# Recognizing a helix and loop on a Flavobacterium IPExxxVDY family protein

The chemical problem at this site was to cover aromatic rings set among charged groups. On this IPExxxVDY family protein from Flavobacterium, a helix displayed tyrosine and phenylalanines beside arginine and glutamate, while neighboring loops added proline, histidine and further charges. A binder had to bury greasy surface without stranding polar groups. All structures and binding effects described here were predictions, not measurements.

Target sequence: MMLHKLQFDDFDEPVFHAFAIHTTIEPYRLSFFLNEKLQIHLKPNDKGFEAVFKKEIRTFTGYSYHNEDTDEIFDLVKNSQTFIETLKPAANSLFNDSIEWRSAKMYLVPEFKKADYILRIENAAQAPEELAEKIKTIPTTTFVQLLNVDELKSKNNLIFY

Starting minibinder, 63 residues: DKVFDELEERATDEEIAEIYKLAWQVVDGLKEGKSLAEALSGPYTEEEKEMIMDVMMELLKLL

Here is the predicted structure of the unmutated complex.
């Protein structure tokens, strides 16, 4: 009797497009412009976007929209975030006002560190070329690039649960 | 776009990001059937409520 071959990674992997966006505008303003140009309703994602870096889960902030009718999902996330951890001050410290800080800058897509944002679109109804042309009409957008997701070493950072 | 320019005269980018988030929460509350008073309830100053309502009005134009 032959064992069935199970490909859990293939079954669990969503199909999505990812765009790298380089711009100088603020996240809330970019979210608003994307809503206008793509006719979507990105709003802050209360849960955030979890990415796993070795031993740690890091939650990136961003915006999301789920069209319940079409199952399209749009996620706008900063490509980098600095994570700041405070250490609890020791009791009886001579430097009571002193707080030790640890920080690390993490990238969702380190292959494209110059990208300010990643726009991830699951189950897109429009062709990626059409989406890119609409995104390019946003004022002050200086770089919009469709990423080849299958060739990214960091692809797993863009699989959000 | 003009609403964000006006907010930037009164608030930091971090504060505006929070106002934007709160405005979306108000819009969601209205869609769920809350009155404006219920959706806008919270420990906000009058200036904060004004900014939230200004952004909310821009969001409603998108919808």
């Amino acid at each position: 009797m032959m064992l069935h071959k199970l490909q859990f990674d293939d079954f669990d992997e969503p199909v999505f497009h990812a765009f790298a966006i380089h711009t100088t505008i603020e996240p809330y303003r970019l979210s608003f412009f994307l809503n206008e140009k793509l006719q979507i309703h990105l709003k802050p994602n209360d849960k955030g976007f979890e990415a796993v870096f070795k031993k740690e889960i890091r939650t990136f902030t961003g915006y999301s929209y789920h069209n319940e009718d079409t199952d399209e999902i749009f996620d706008l996330v900063k490509n980098s975030q600095t994570f700041i951890e405070t250490l609890k001050p020791a009791a009886n410290s001579l430097f009571n006002d002193s707080i030790e800080w640890r920080s690390a800058k993490m990238y969702l897509v380190p292959e494209f560190k110059k990208a300010d944002y990643i726009l991830r679109i699951e189950n897109a109804a429009q062709a990626p070329e059409e989406l890119a042309e609409k995104i390019k009409t946003i004022p002050t957008t200086t770089f919009v690039q469709l990423l080849n997701v299958d060739e990214l070493k960091s692809k797993n950072n863009l699989i959000f649960y | 776009d003009k609403v964000f320019d006006e907010l930037e005269e009164r608030a930091t980018d971090e504060e505006i990001a929070e106002i934007y988030k709160l405005a979306w929460q108000v819009v969601d509350g209205l869609k769920e059937g809350k009155s404006l008073a219920e959706a806008l309830s919270g420990p906000y100053t009058e200036e904060e409520k004004e900014m939230i309502m200004d952004v909310m009005m821009e969001l409603l134009k998108l919808l």

Each mutant of the binder was compared with the template, the best design up to that point, from which it was made.

## The target's aromatic helix

I16V shortened a helix 2 side chain that rested on target Y28. Predicted affinity stood level with that of the starting design, which remained the template. Valine still touched the ring and binder A17 joined it, so the extra carbon of isoleucine seemed dispensable.

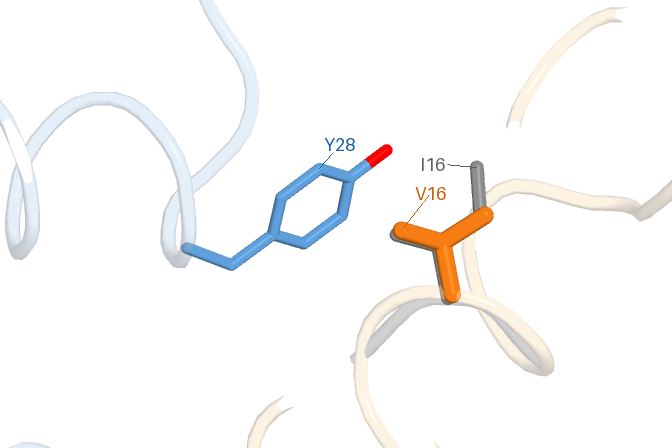
I16V beside target Y28, with the old side chain in gray, the new one in orange and target residues in blue. Dashes in these pictures mark polar contacts in a single prediction; some don't hold up in repeat predictions, and the text doesn't count them.

D1V replaced the N-terminal aspartate, which lay against target F33 and held target R29 through a salt bridge and a backbone hydrogen bond. The mutation helped predicted binding and entered the template. Valine gave up both polar links but covered target F32 as well as F33, while binder W24 lost contact with target L42. Burying aromatic surface probably outweighed an exposed ion pair, especially as binder D5 and E8 still paired with the arginine.

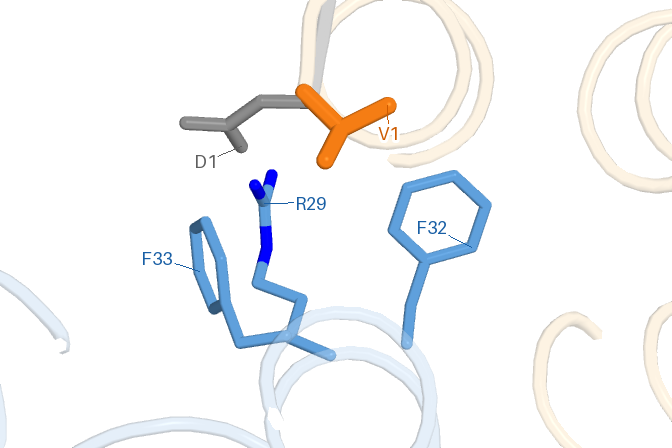
D1V with target R29, F32 and F33.

E58Y+L62M altered two helix 4 residues that touched target F32, with L62 also reaching target E36. Relative to the template, the pair was predicted to disfavor complex formation and was dropped. Y58 stayed on F32, but M62 moved to target N35, and binder Y20 lost its contacts with target S31 and P44. Poorer coverage of F32 may have contributed, although the two mutations could not be separated.

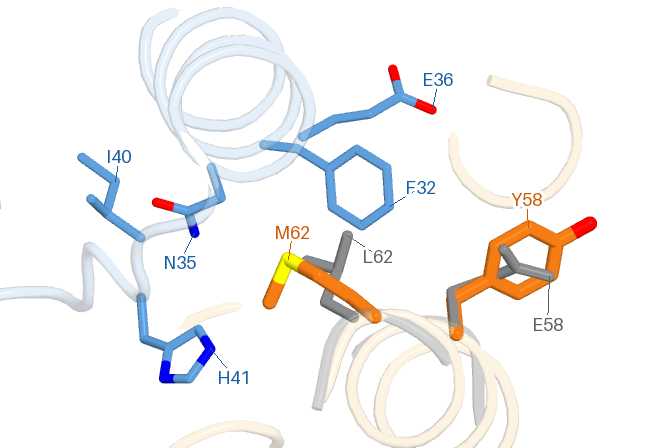
E58Y+L62M with target F32, N35, E36 and H41.

F4M+D13F+L62E changed three sites. In helix 1, F4 lay against target Y28, R29 and F32; D13 hydrogen-bonded to Y28 near the like charge of target E26; and L62 touched F32 and E36. Computed affinity fell far below the template's. M4 kept the same partners and F13 leaned on E26, but E62 only grazed target H41. Losing a ring at position 4 and placing a carboxylate where leucine had met F32 and E36 were both plausible costs.

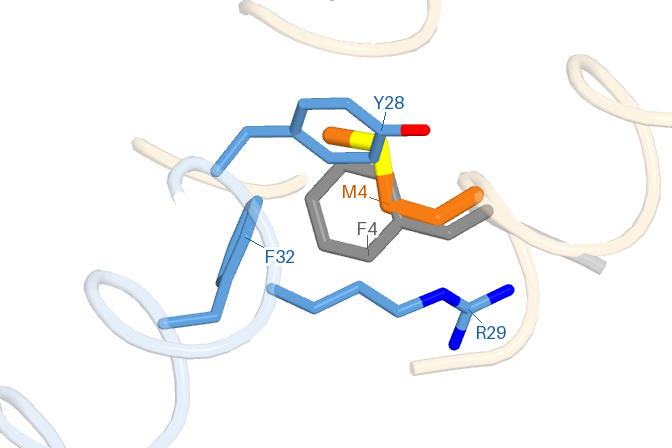
F4M with target Y28, R29 and F32.

V1E+F4L+L62F replaced three residues that shared target F32, with V1 also on F33, F4 on Y28 and R29, and L62 on E36. The combination badly hurt predicted binding. E1 left F32 and brought its charge near E36, L4 kept its partners, and F62 touched only F32. Binder Y20 again lost S31 and P44. Charge repulsion and a poorer fit around F32 were likely contributors.

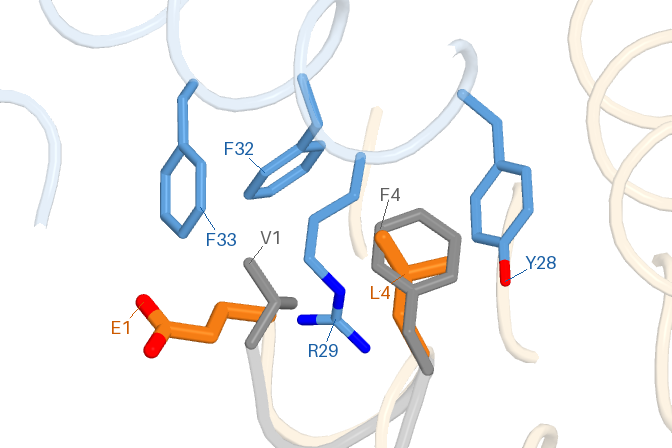
V1E and F4L with target Y28, R29, F32 and F33.

## Between the target's helix and loops

Y20W+K21L+E58Y involved the middle of helix 2, where Y20 touched target Y28, S31, P44 and Y63 and hydrogen-bonded to S31. K21 met target P44 and formed a salt bridge with D46, while E58 in helix 4 lay on target F32. The mutant was predicted to strongly disfavor complex formation. No reliable bound arrangement emerged, leaving no new contacts to interpret.

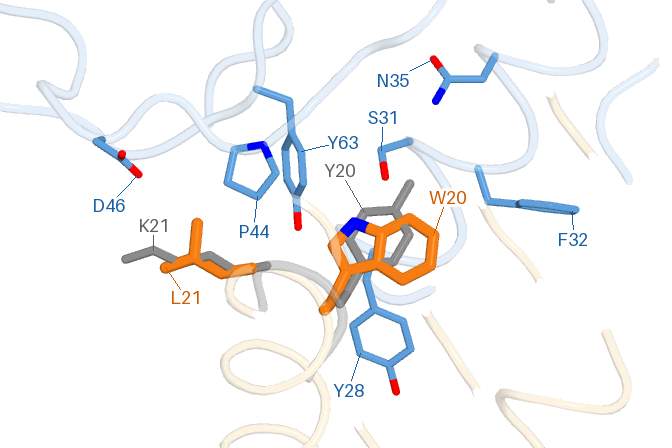
Y20W and K21L with target Y28, S31, P44, D46 and Y63.

A17L+Y20W paired the same tyrosine replacement with enlargement of an alanine that only brushed target Y28. Expected affinity stood far below the template's, and again the binder could not be placed with confidence. The shared Y20W was the natural suspect, since an indole might not fit the tyrosine's space, but it was never tested alone.

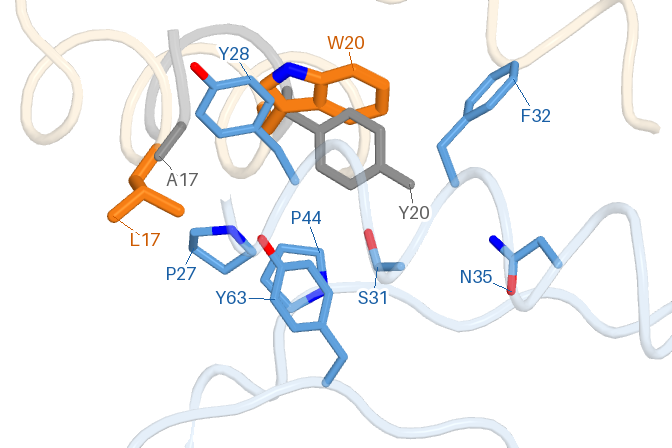
A17L+Y20W with target Y28, S31, P44 and Y63.

D13P+I16V changed the start of helix 2, where D13 hydrogen-bonded to target Y28 near the acidic E26 and I16 rested on Y28. The pair helped predicted binding, and both mutations were carried forward. P13 lay against E26, V16 stayed on Y28, and binder E8 and A17 now also nestled against that ring. Binder W24 regained target L42, although Y20 no longer packed against S31.

Because I16V alone had been neutral on an earlier template, D13P probably supplied the gain. Proline suits the first turn of a helix, and it removed a repulsive charge without the bulk of the phenylalanine tried earlier.

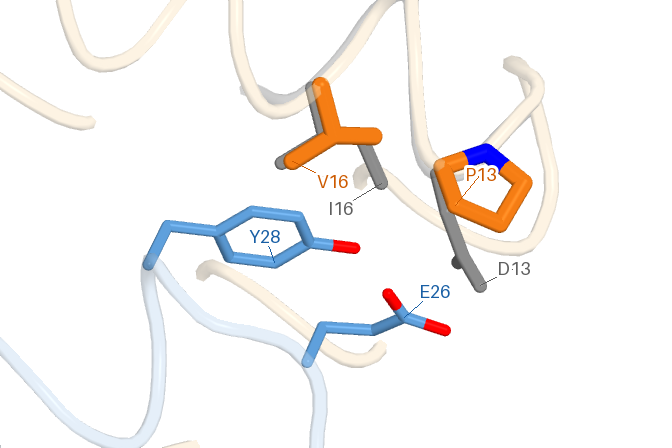
D13P+I16V with target E26 and Y28.

V16I+K21Y+L62I altered contacts with target Y28, P44 and the F32/E36 pair, respectively. Relative to the new template, it was predicted to disfavor complex formation. Y21 kept P44 and hydrogen-bonded to target D46, and binder Y20 regained S31. However, I62 lost E36, and binder E8 and A17 no longer packed against Y28. Those losses may have outweighed the gains.

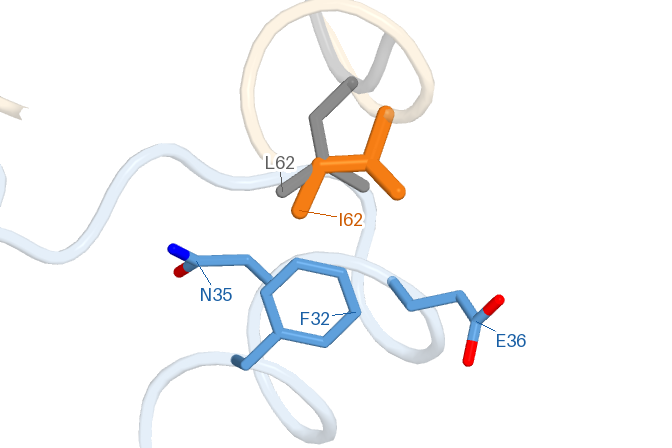
L62I with target F32, N35 and E36.

## The rim and target R29

K31R+E48Q+M57R changed one residue in helix 2 and two in helix 4, none in steady contact with the target. Predicted affinity stood above the template's, and all three were retained. R31 just grazed target H41, while Q48 and R57 stayed clear, so contacts did not explain the gain. The more positive overall charge or an effect on the binder's fold might have mattered.

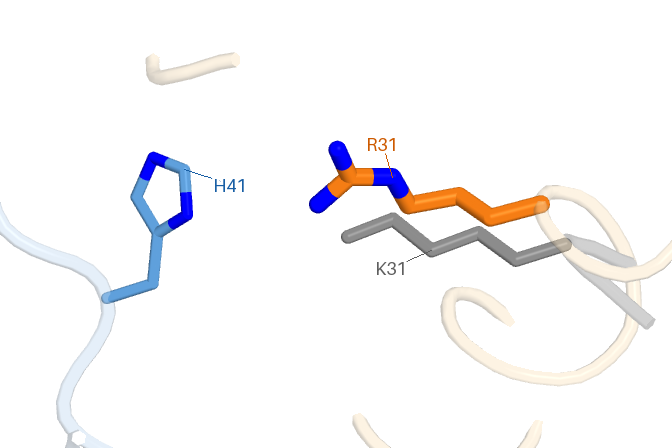
K31R near target H41.

E8Y replaced a helix 1 glutamate that packed against and hydrogen-bonded to target Y28 while forming a salt bridge with R29. It severely hurt predicted binding. Tyrosine touched and hydrogen-bonded to both target E26 and Y28, but the salt bridge vanished and binder P13 lost E26. Unlike the ion pair at position 1, this one appeared valuable, and the bulky ring may also have crowded its neighbors.

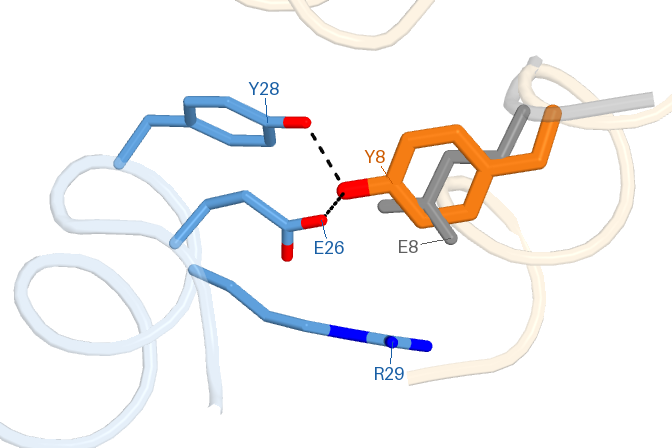
E8Y with target E26, Y28 and R29.

L22N+S35T changed a helix 2 residue and a loop residue, neither with a lasting target contact. The pair was predicted to leave complex formation essentially unaffected and was not kept. Both replacements also stayed out of the interface, which likely explained the indifference.

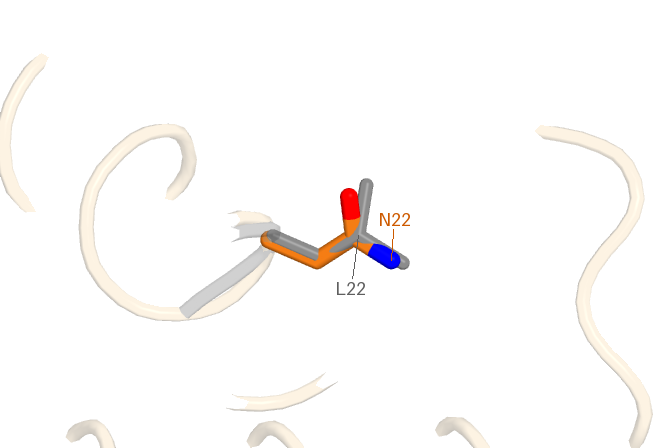
L22N, with no target residue close enough to be drawn.

## The target's H41–P44 loop and the binder's outer surface

E8D+W24L+L62I shortened the glutamate serving target Y28 and R29 and reshaped the leucine on F32 and E36. It also removed the helix 2 tryptophan that spanned target H41, L42, K43 and P44 and hydrogen-bonded to the L42 backbone. Modelled affinity stood below the template's.

D8 kept its salt bridge and hydrogen bond, but lost packing on Y28 and approached the like charge of E26. L24 touched only K43. I62 added target N35 and a backbone hydrogen bond with Q39, and binder F4, Y20 and R31 gained hydrogen bonds. These additions apparently could not offset the losses, of which the uncovered loop was the most conspicuous.

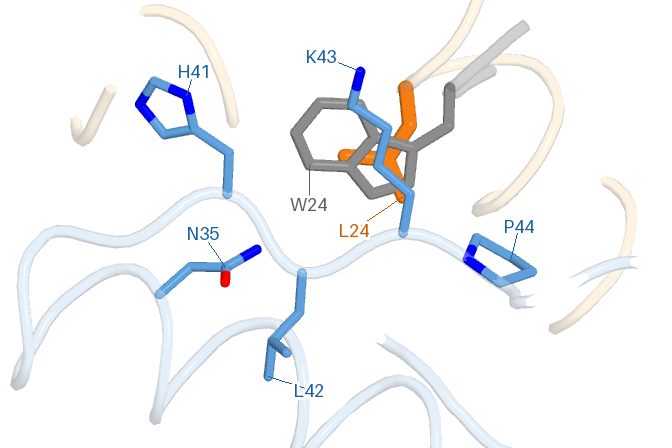
W24L with target H41, L42, K43 and P44.

E9A+Y44F+K49R changed binder residues in helix 1, a loop and helix 4 that had no steady target partners. It neither helped nor hurt predicted binding, and the template was unchanged. The new side chains likewise remained clear of the target.

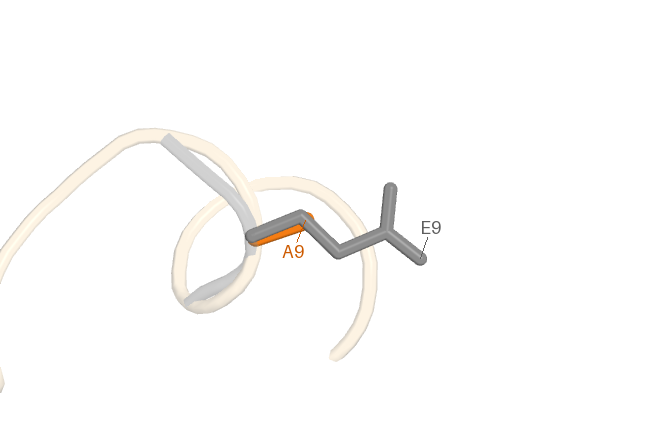
E9A, with no target residue in range.

E6R+V26A reversed a charge in helix 1 and trimmed a side chain in helix 2, both outside the interface. Complex formation was predicted to be about as favorable as before, and neither mutation was adopted. No contacts arose at either site, and added positive charge was evidently no general recipe for improvement.

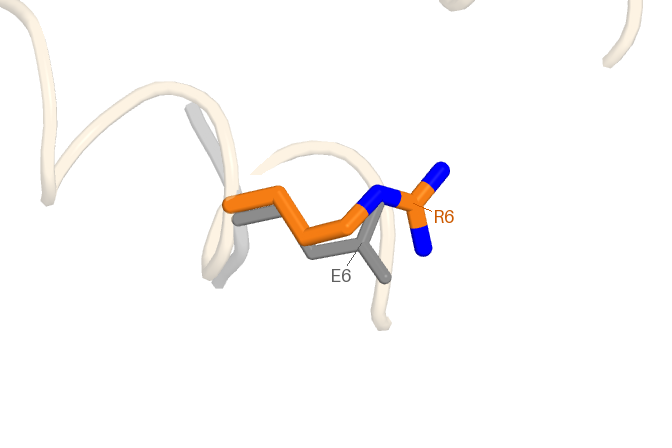
E6R, with no target residue nearby.

W24Y exchanged only the tryptophan that covered target H41 through P44 and hydrogen-bonded to the L42 backbone. Predicted affinity stood far below the template's. Tyrosine kept that bond, added another to target N35 and touched K43 and P44, but no longer packed against H41 or L42. As with leucine, the smaller side chain left part of the loop uncovered, suggesting that the breadth of the indole mattered more than an extra hydrogen bond.

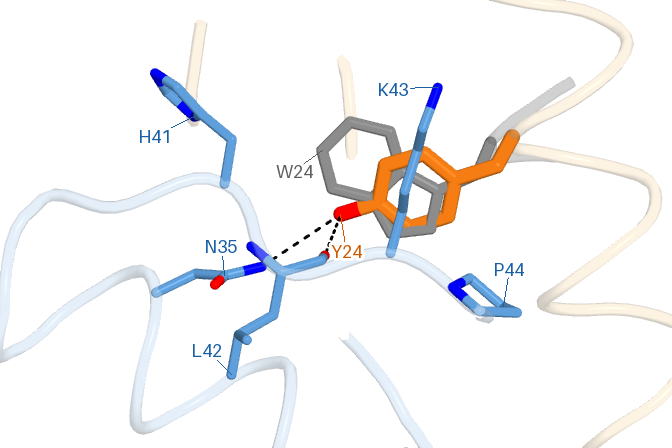
W24Y with target N35, H41, L42, K43 and P44.

E14A+L30V+L60F altered two helix 2 positions and one in helix 4, all lacking steady target contacts. It made no clear difference to computed binding and was set aside. The replacements found no partners on the target either.

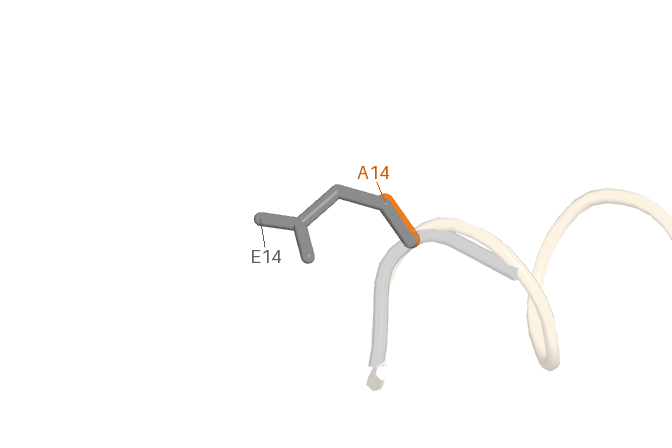
E14A, with no target residue close enough to show.

K2Q+Q25K changed a helix 1 lysine with no steady partner and a helix 2 glutamine that grazed target D46. Relative to the template, it was predicted to leave complex formation much the same and was not retained. Q2 stayed clear, while K25 formed a salt bridge with D46. That pair may have added little because it was peripheral and binder K21 already served the same carboxylate.

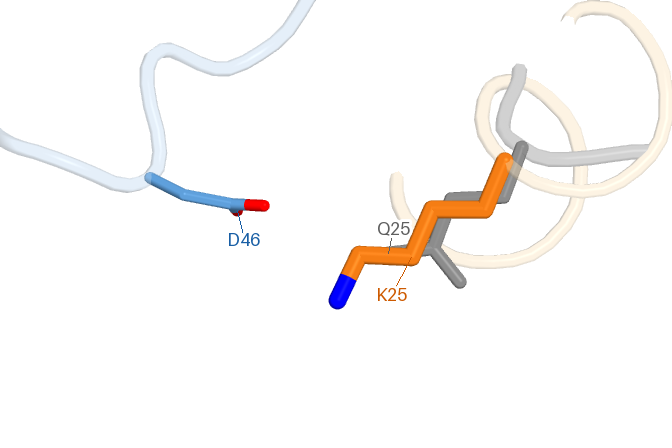
Q25K with target D46.

## What the site favored

The best design carried D1V+D13P+I16V+K31R+E48Q+M57R. Its interface was modelled with confidence, and its predicted binding was far better than that of the starting design.

Final sequence: VKVFDELEERATPEEVAEIYKLAWQVVDGLREGKSLAEALSGPYTEEQKEMIMDVMRELLKLL

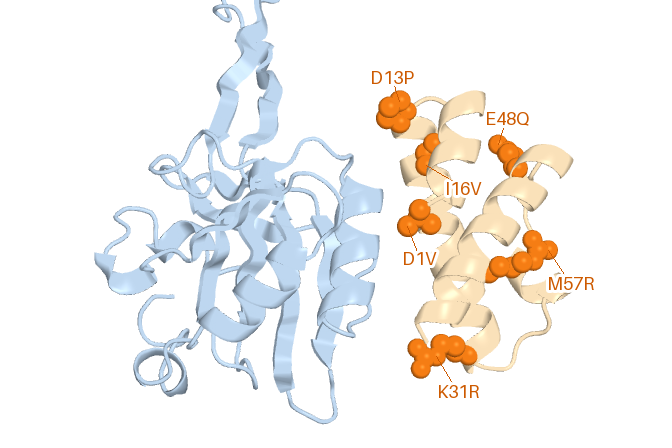
The final complex, with the target in pale blue, the binder in pale orange and side chains that differ from the start as orange spheres.

The predictions favored nonpolar cover for target F32 and F33, supplied by binder V1, F4, L59 and L62. Every mutant that replaced F4 or L62 fared worse, although always with other mutations present. Around target E26 and Y28, they favored a compact, uncharged proline at binder position 13 and accepted valine or isoleucine at 16.

The clearest preferences were for glutamate at binder position 8, linking target Y28 and R29, and tryptophan at 24, spanning the target's H41–P44 loop. Binder Y20 bridged the target's helix and loop, while binder D5, K21 and D28 paired with target R29, D46 and K43, respectively.

The predictions argued against acids near target E26 or E36 at binder positions 1, 13 and 62, smaller side chains at 24 and, less certainly, tryptophan at 20. Most changes outside the interface were neutral, and extra polar contacts did not appear to compensate for lost coverage of the target's rings and loop.